# Mutating a minibinder against dihydroneopterin aldolase

The surface that the binder covered on dihydroneopterin aldolase was an exposed β-strand edge, flanked by a helix and by a loop bearing leucine and aspartate. The 86-residue starting binder paired its fourth strand with that edge through backbone hydrogen bonds and laid its helix alongside.

Target sequence: MTDSAQPEIHIEQLRVMARIGVSAAERKRQQRLVLNITITPAGDLRDMKDSVERTVDYSLLCREVKSFIGRQSSKLLETLASELASHLLCKFHARRITVEIRKFVLRDAAYASVRVTHSAALD

Starting binder: NDFFFSFFFEKKGKRKEVEIELKEKEKKNGEKQITQSLEIKIREINPNGKFTDTTYTFTIVSPRPSRSYLPLLLSFLSFVLKKILS

This is the structural model for those sequences.
Amino acid sequence: MTDSAQPEIHIEQLRVMARIGVSAAERKRQQRLVLNITITPAGDLRDMKDSVERTVDYSLLCREVKSFIGRQSSKLLETLASELASHLLCKFHARRITVEIRKFVLRDAAYASVRVTHSAALD
Amino acid sequence: NDFFFSFFFEKKGKRKEVEIELKEKEKKNGEKQITQSLEIKIREINPNGKFTDTTYTFTIVSPRPSRSYLPLLLSFLSFVLKKILS
């Protein structure tokens, strides 16, 4: 059974600092990244509750993202995005999660971004 | 230089279906931007018929005239393919 009317939680333009880059010298300094995150919670039975689902702790989500990013020293943006998406999918019991990360270090580009979407199996 | 191809394979009793699409798009409404993106969609189908979907999209937005970022896009493709084939 597929439910197409699931609520989504969006965090847009979350600015974080990360140690990221191929070289060790690059990873010694923090770089500004911009994240966009979308979570679709699992839990069809919560749709019958009052407004409990609106109490999804997005403050905790933002804190978890910043903490996860701050603990990492990744070489590749795609590694960071993939690992964050997997972490959030598990931690928040999501049906679907999308993580987009923008980085502003290419000389001839406004930015480069990686987006990862994980979707759980449908009922 | 858009392209699309797809394939499937089985590993550890699971079927994986993969679609790969490379797109280049020019934005003309007053801003001179080239968007180059590579999208890889992966459906992993378990023996019980349930499946899990993952999409990787790598996008570079650059002003015109833009240089080709094809080597970087191919590097991203290699990363994703290595991840799903291992």

All structures and outcomes here were computed, with no binding measurements behind them. Each design was made from the best one so far, called the working design, and compared with it. Mutations were always in the binder, and target residues are identified as such.

## Design 1: phenylalanine 79 to tyrosine

Tyrosine at position 79 scored level with the starting design and was not kept. Both rings reached from the binder's helix to target Leu76 and Glu78, so the added hydroxyl seemed to offer little.

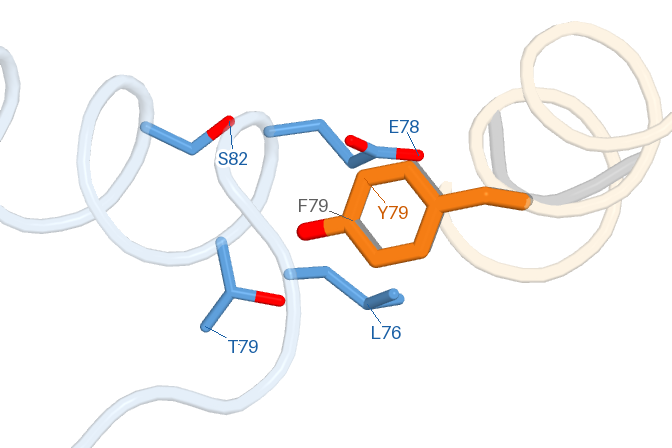
Phenylalanine 79 to tyrosine near target Leu76 and Glu78, with the old side chain gray, the new one orange and target residues blue. These views use one predicted model apiece and draw its polar contacts as dashes; only those that persist from model to model count as bonds in the text.

## Design 2: phenylalanine 79 to methionine

Methionine made no appreciable difference either, and Phe79 stayed. The flexible side chain kept target Leu76 but lost Glu78, suggesting that a nonpolar group could serve here without a ring.

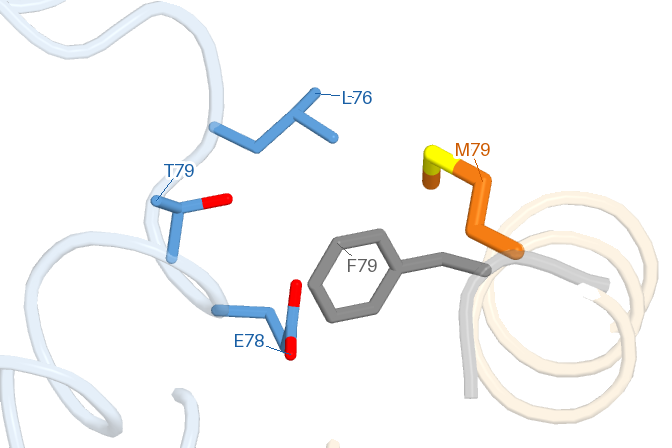
Phenylalanine 79 to methionine, with target Leu76, Glu78 and Thr79.

## Design 3: tyrosine 56 to leucine

With leucine at position 56, the design tied with the start and was set aside. This fourth-strand residue still rested against target Val116, while binder Ile60 gained contact with target Ala112. Either hydrophobic side chain apparently suited the valine.

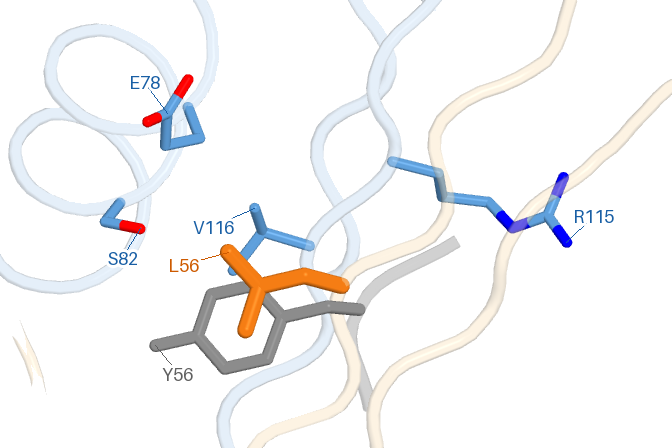
Tyrosine 56 to leucine beside target Arg115 and Val116.

## Design 4: glutamate 31 to lysine, phenylalanine 51 to tyrosine, threonine 52 to valine, tyrosine 69 to histidine

These four mutations gave a better predicted binder, which became the working design. In the helix, Tyr69 had leaned against target Asp108; His69 kept that contact and added a hydrogen bond, for which a carboxylate is a good acceptor.

On the fourth strand, Tyr51 gave up phenylalanine's packing with target Leu122, and position 52 still only grazed the target. Loop position 31 made no lasting contact before or after. The new bond was a plausible source of the gain, but was not tested alone.

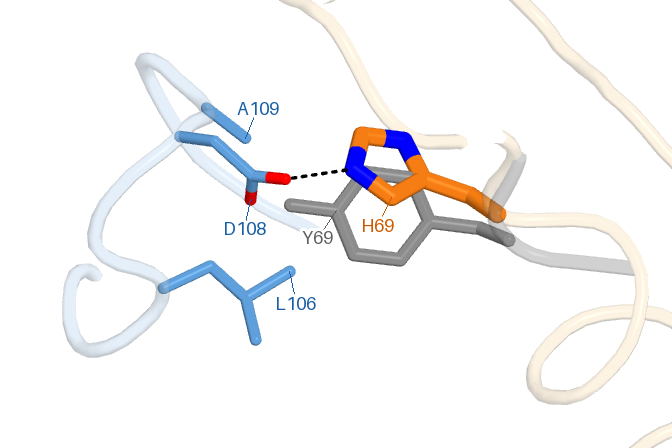
Tyrosine 69 to histidine, with target Leu106, Asp108 and Ala109.

## Design 5: aspartate 53 to threonine, arginine 67 to asparagine, leucine 72 to arginine, phenylalanine 79 to leucine

This combination scored below the working design. In the helix, Arg72 retained contact with target Leu106 and formed a salt bridge to target Asp108, but binder His69 lost its hydrogen bond to that aspartate. The two may have competed for one partner. Thr53 preserved the strand pairing, Leu79 lay against target Leu76 and Glu78, and position 67 remained unengaged.

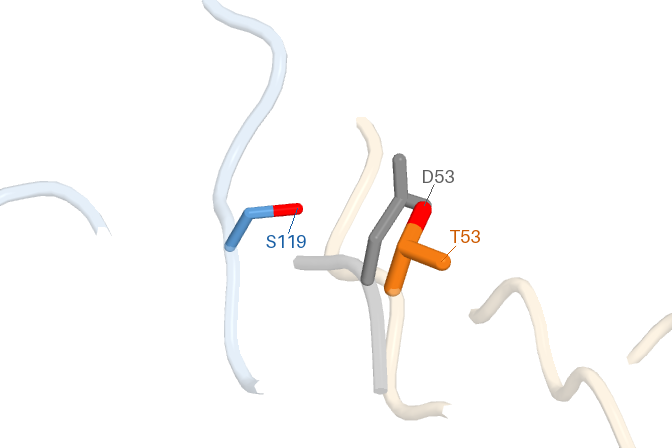
Aspartate 53 to threonine opposite target Ser119.

## Design 6: phenylalanine 76 to tyrosine, phenylalanine 79 to lysine

Replacing both helix phenylalanines produced a far poorer predicted binder. Phe76 had packed against target Glu78 and Val114, and Phe79 against that same glutamate; their replacements only brushed the surface. Binder Phe58 also shifted from target Ala112 and Ser113 toward Glu78. Despite its acidic residue, this patch appeared to prefer nonpolar cover.

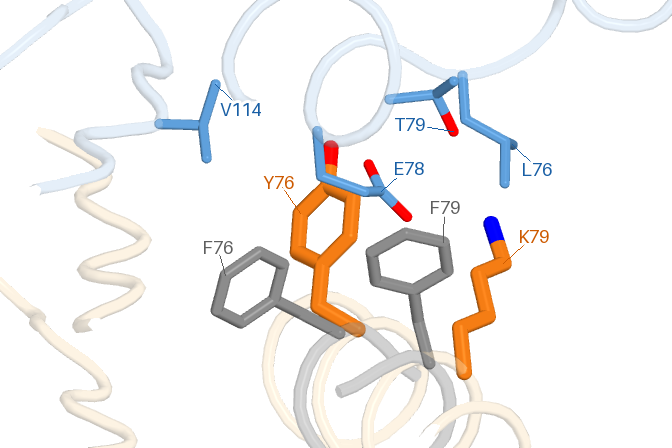
Phenylalanine 76 to tyrosine and phenylalanine 79 to lysine, with target Leu76, Glu78 and Val114.

## Design 7: tyrosine 51 to leucine

Leucine at position 51 left the prediction essentially unchanged and was not adopted. Where tyrosine had skimmed target Ala121, leucine packed against it and made a backbone hydrogen bond. Extra contact at this end of the strand seemed to count for little.

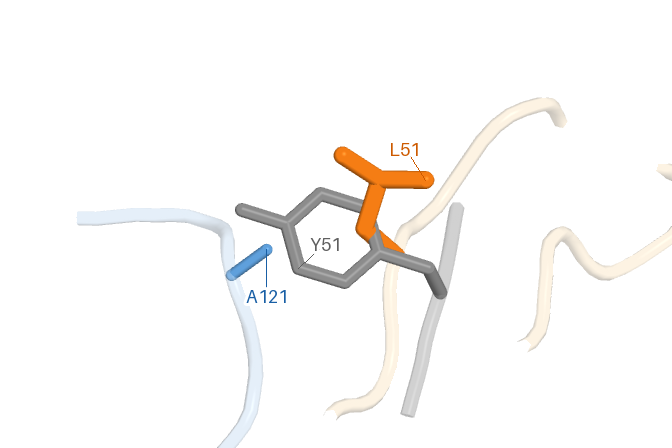
Tyrosine 51 to leucine beside target Ala121.

## Design 8: glutamine 36 to aspartate

The Asp36 design scored below the working design. Neither residue at this third-strand position steadily touched the target, although binder Phe58 lost contact with target Ser113. The contacts offered no clear explanation; aspartate's low preference for strands was one possibility.

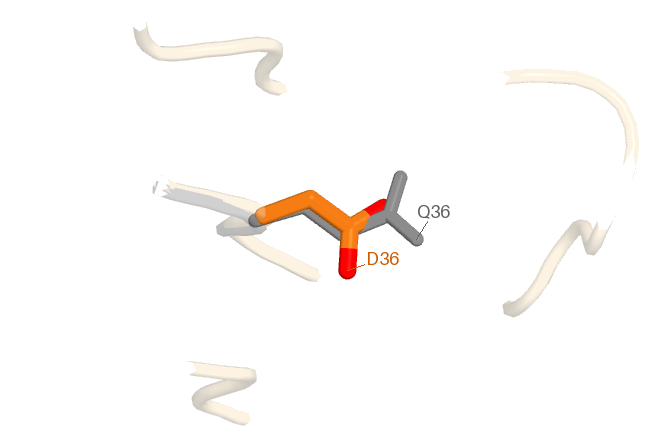
Glutamine 36 to aspartate, with no target residue near enough to draw.

## Design 9: tyrosine 56 to histidine, threonine 59 to aspartate, valine 61 to alanine, leucine 72 to glutamate

Together these mutations scored far below the working design. Glu72 lost leucine's packing against target Leu106, His56 loosened from target Val116, and binder His69 let go of target Asp108. Ala61 kept valine's contacts. Asp59 gained a salt bridge to target Arg115, but placing polar groups against hydrophobic partners probably outweighed this and other new contacts.

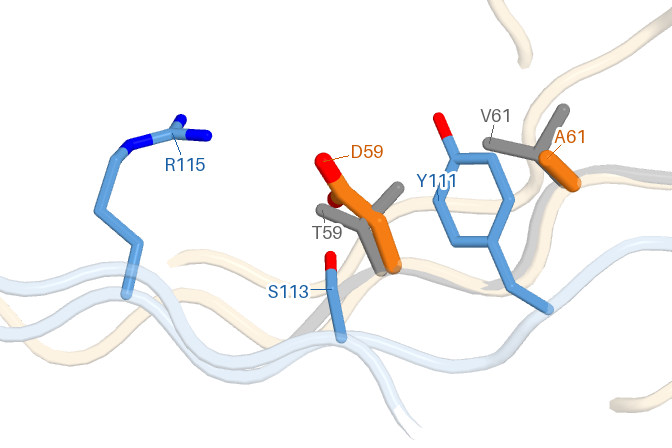
Valine 61 to alanine and threonine 59 to aspartate, with target Tyr111, Ser113 and Arg115.

## Design 10: valine 52 to leucine, valine 61 to alanine

The pair scored on a par with the working design, so both valines stayed. Position 52 remained at the fringe of the interface. Ala61 still lay against target Tyr111 and kept the backbone hydrogen bonds to target Ala110 and Tyr111, which apparently did not require the larger side chain.

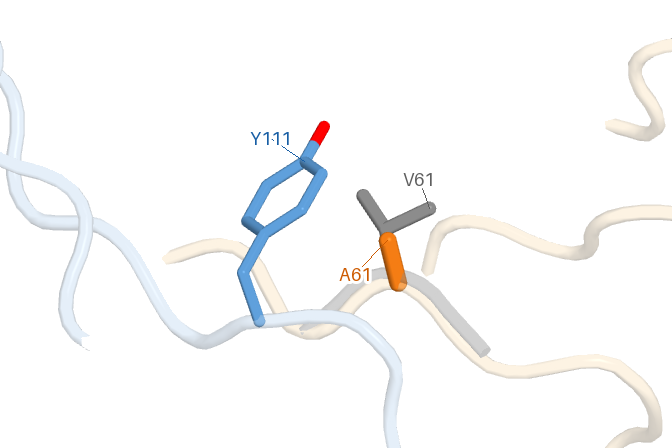
Valine 61 to alanine beside target Tyr111.

## Design 11: lysine 50 to arginine

Arginine at position 50 was neither a gain nor a loss, and was not retained. Both residues reached from the fourth strand to form a salt bridge with target Asp123, consistent with their shared positive charge.

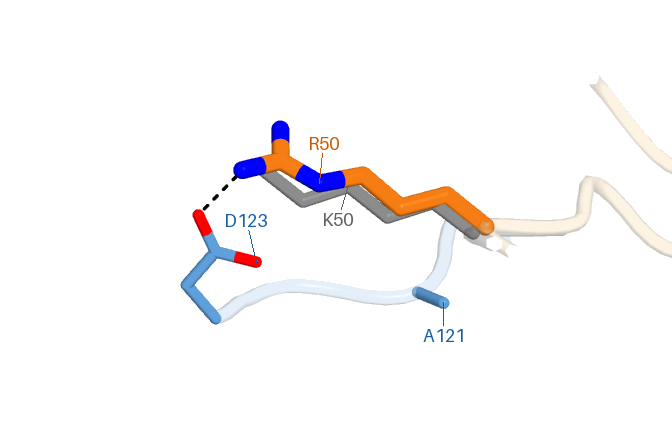
Lysine 50 to arginine, with target Ala121 and Asp123.

## Design 12: glutamate 24 to isoleucine, isoleucine 42 to valine, phenylalanine 58 to leucine, arginine 67 to leucine

A poorer predicted binder came from this set. On the fourth strand, Phe58 had covered target Ala112, Ser113 and Val114, which the smaller leucine scarcely reached, and binder Leu72 lost target Leu106. The other mutated positions had no steady target contact but could have affected the fold, so the cause remained unresolved.

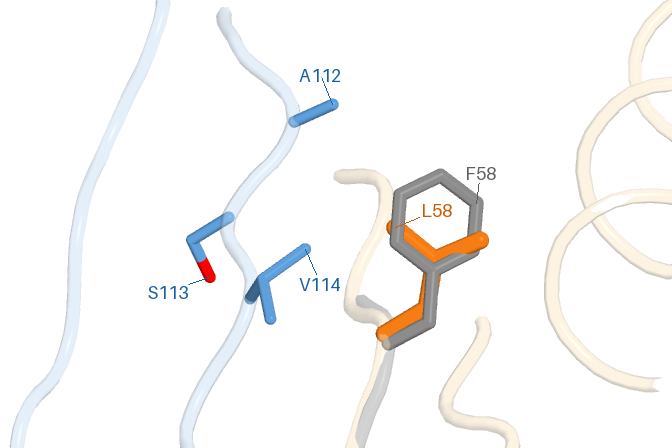
Phenylalanine 58 to leucine, with target Ala112, Ser113 and Val114.

## Design 13: threonine 54 to glutamate, threonine 59 to leucine, serine 66 to lysine, phenylalanine 76 to asparagine

With these four changes, the binder scored below the working design. Glu54 kept the hydrogen bond and packing with target His118, and Leu59 kept the backbone bond to target Ser113. Lys66 lost serine's light touch on target Asp108. Small, polar Asn76 lost target Val114 and hardly reached Glu78, making it a likely contributor, though not an isolated one.

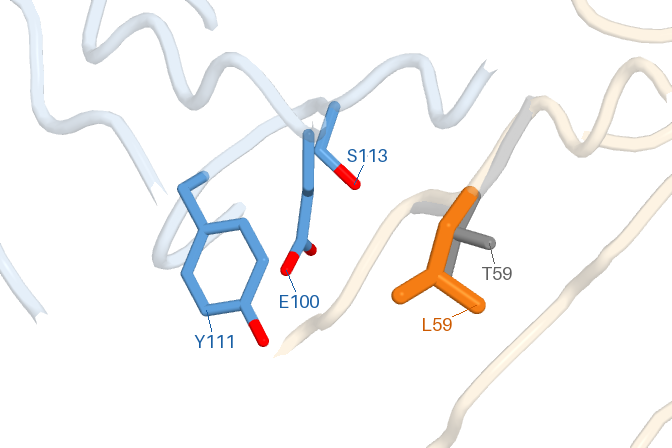
Threonine 59 to leucine, with target Glu100, Tyr111 and Ser113.

## Design 14: serine 62 to alanine

Alanine at position 62 scored above the working design and was carried forward. At the end of the fourth strand, it sat against target Ala109 as serine had. Binder Ser66 gained a hydrogen bond to target Asp108, while binder Phe58 lost target Ser113. Removing the hydroxyl may have suited the neighboring methyl group and let the binder's loop settle.

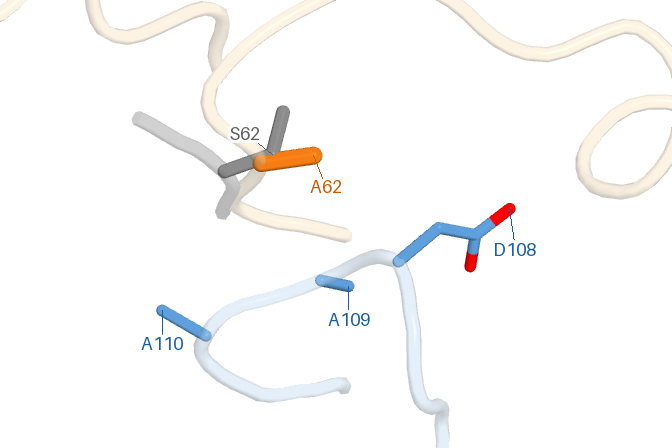
Serine 62 to alanine, with target Asp108, Ala109 and Ala110.

## Design 15: phenylalanine 8 to leucine, phenylalanine 58 to leucine

The two leucines made a better predicted binder, and both entered the working design. Position 8, in the first strand, had no steady target contact either way. Leu58 only grazed the target strand, where phenylalanine had packed against Ala112 and Val114.

Nearby contacts rearranged. Binder Val61 gained packing with target Ala110, His69 moved its packing from target Asp108 to Leu106, and Ser75 hydrogen-bonded to target Glu78 as Phe76 stopped packing there. Less bulk may have let the helix reseat. Leu58 had also appeared in the lower-scoring design 12, so it could not take the credit alone.

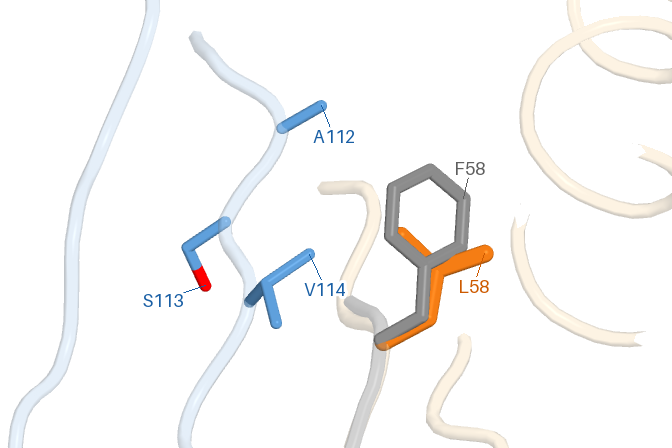
Phenylalanine 58 to leucine opposite target Ala112, Ser113 and Val114.

## Design 16: lysine 50 to isoleucine, threonine 55 to tryptophan, tyrosine 56 to threonine, leucine 72 to isoleucine

This group scored far below the working design. The mutated residues' own contacts explained little: Ile50 stayed peripheral, Trp55 added packing against target Thr117, and Thr56 and Ile72 still met target Val116 and Leu106, respectively. However, the contacts gained in design 15 disappeared, suggesting that the seating had been disturbed.

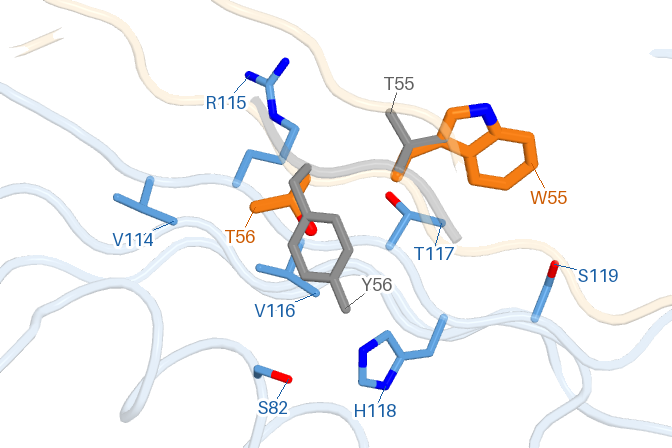
Threonine 55 to tryptophan and tyrosine 56 to threonine near target Val116 and Thr117.

## Design 17: serine 66 to threonine

Threonine at loop position 66 was enough to give a far poorer predicted binder. Serine's hydrogen bond to target Asp108 dwindled to a faint contact. Binder His69 and Leu72 both lost target Leu106, and Val61 lost its packing with target Ala110. Threonine also carries a hydroxyl, so its extra methyl group probably disrupted the loop's fit.

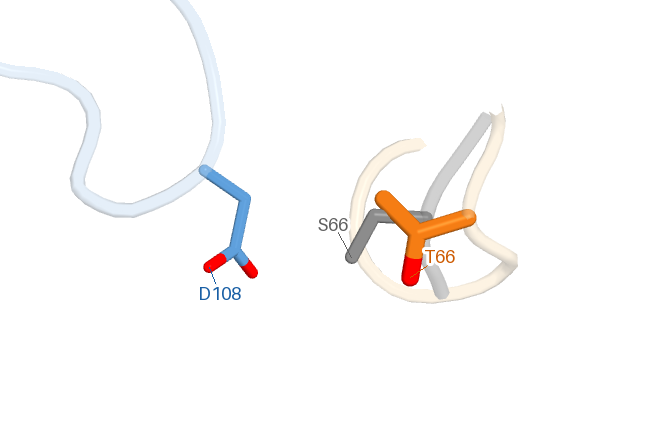
Serine 66 to threonine beside target Asp108.

## Design 18: tyrosine 56 to phenylalanine, isoleucine 60 to proline, histidine 69 to arginine, phenylalanine 79 to lysine

These mutations scored far below the working design, and the binder could not be placed reliably on the target. Previously, Tyr56 had met target Val116, His69 had engaged target Leu106 and Asp108, and Phe79 had covered the target's helix. Ile60 had made only light contact, but proline lacks a backbone NH and may have distorted the pairing strand. No single cause could be assigned.

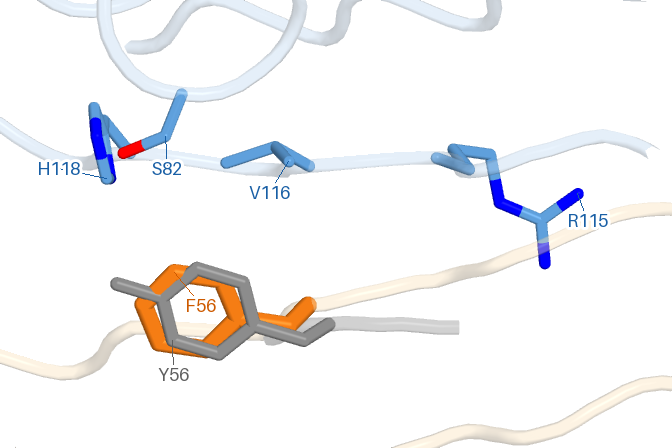
Tyrosine 56 to phenylalanine, laid onto the working design's pose, near target Ser82, Val116 and His118.

## The final design

Design 15 was the best overall, scoring far above the start with a confidently predicted interface. It combined the mutations of designs 4, 14 and 15, giving Leu8, Lys31, Tyr51, Val52, Leu58, Ala62 and His69.

Final binder: NDFFFSFLFEKKGKRKEVEIELKEKEKKNGKKQITQSLEIKIREINPNGKYVDTTYTLTIVAPRPSRSHLPLLLSFLSFVLKKILS

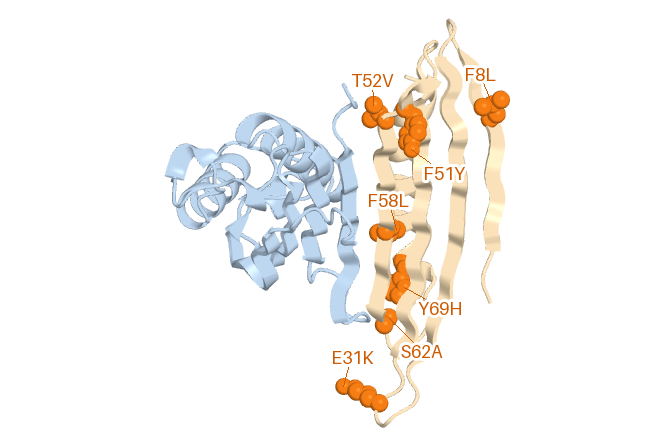
The final complex, with the target pale blue, the binder pale orange and side chains that differ from the start as orange spheres.

## What this target wanted from a binder

The predictions favored an unbroken strand, with binder positions 53, 55, 57, 59 and 61 bonding through their backbones to the target edge from Ser119 to Ala110. Beside these bonds, they favored tyrosine or leucine at 56 against target Val116, and alanine at 62 against target Ala109. Leucine at 58 was favored in company with Leu8.

At the target's loop, the preferred arrangement had binder Ser66, Ser68 and His69 hydrogen-bonding to target Asp108, and Leu72 covering target Leu106. Large nonpolar side chains suited binder position 76, against target Val114, and position 79, against the target's helix.

The predictions argued against threonine at 66 and aspartate at 36, each tested alone. From combined mutations, they also cautioned against polar replacements at 72 and 76, lysine at 79 and proline in the pairing strand. New salt bridges did not rescue designs that lost the hydrogen bond between binder His69 and target Asp108.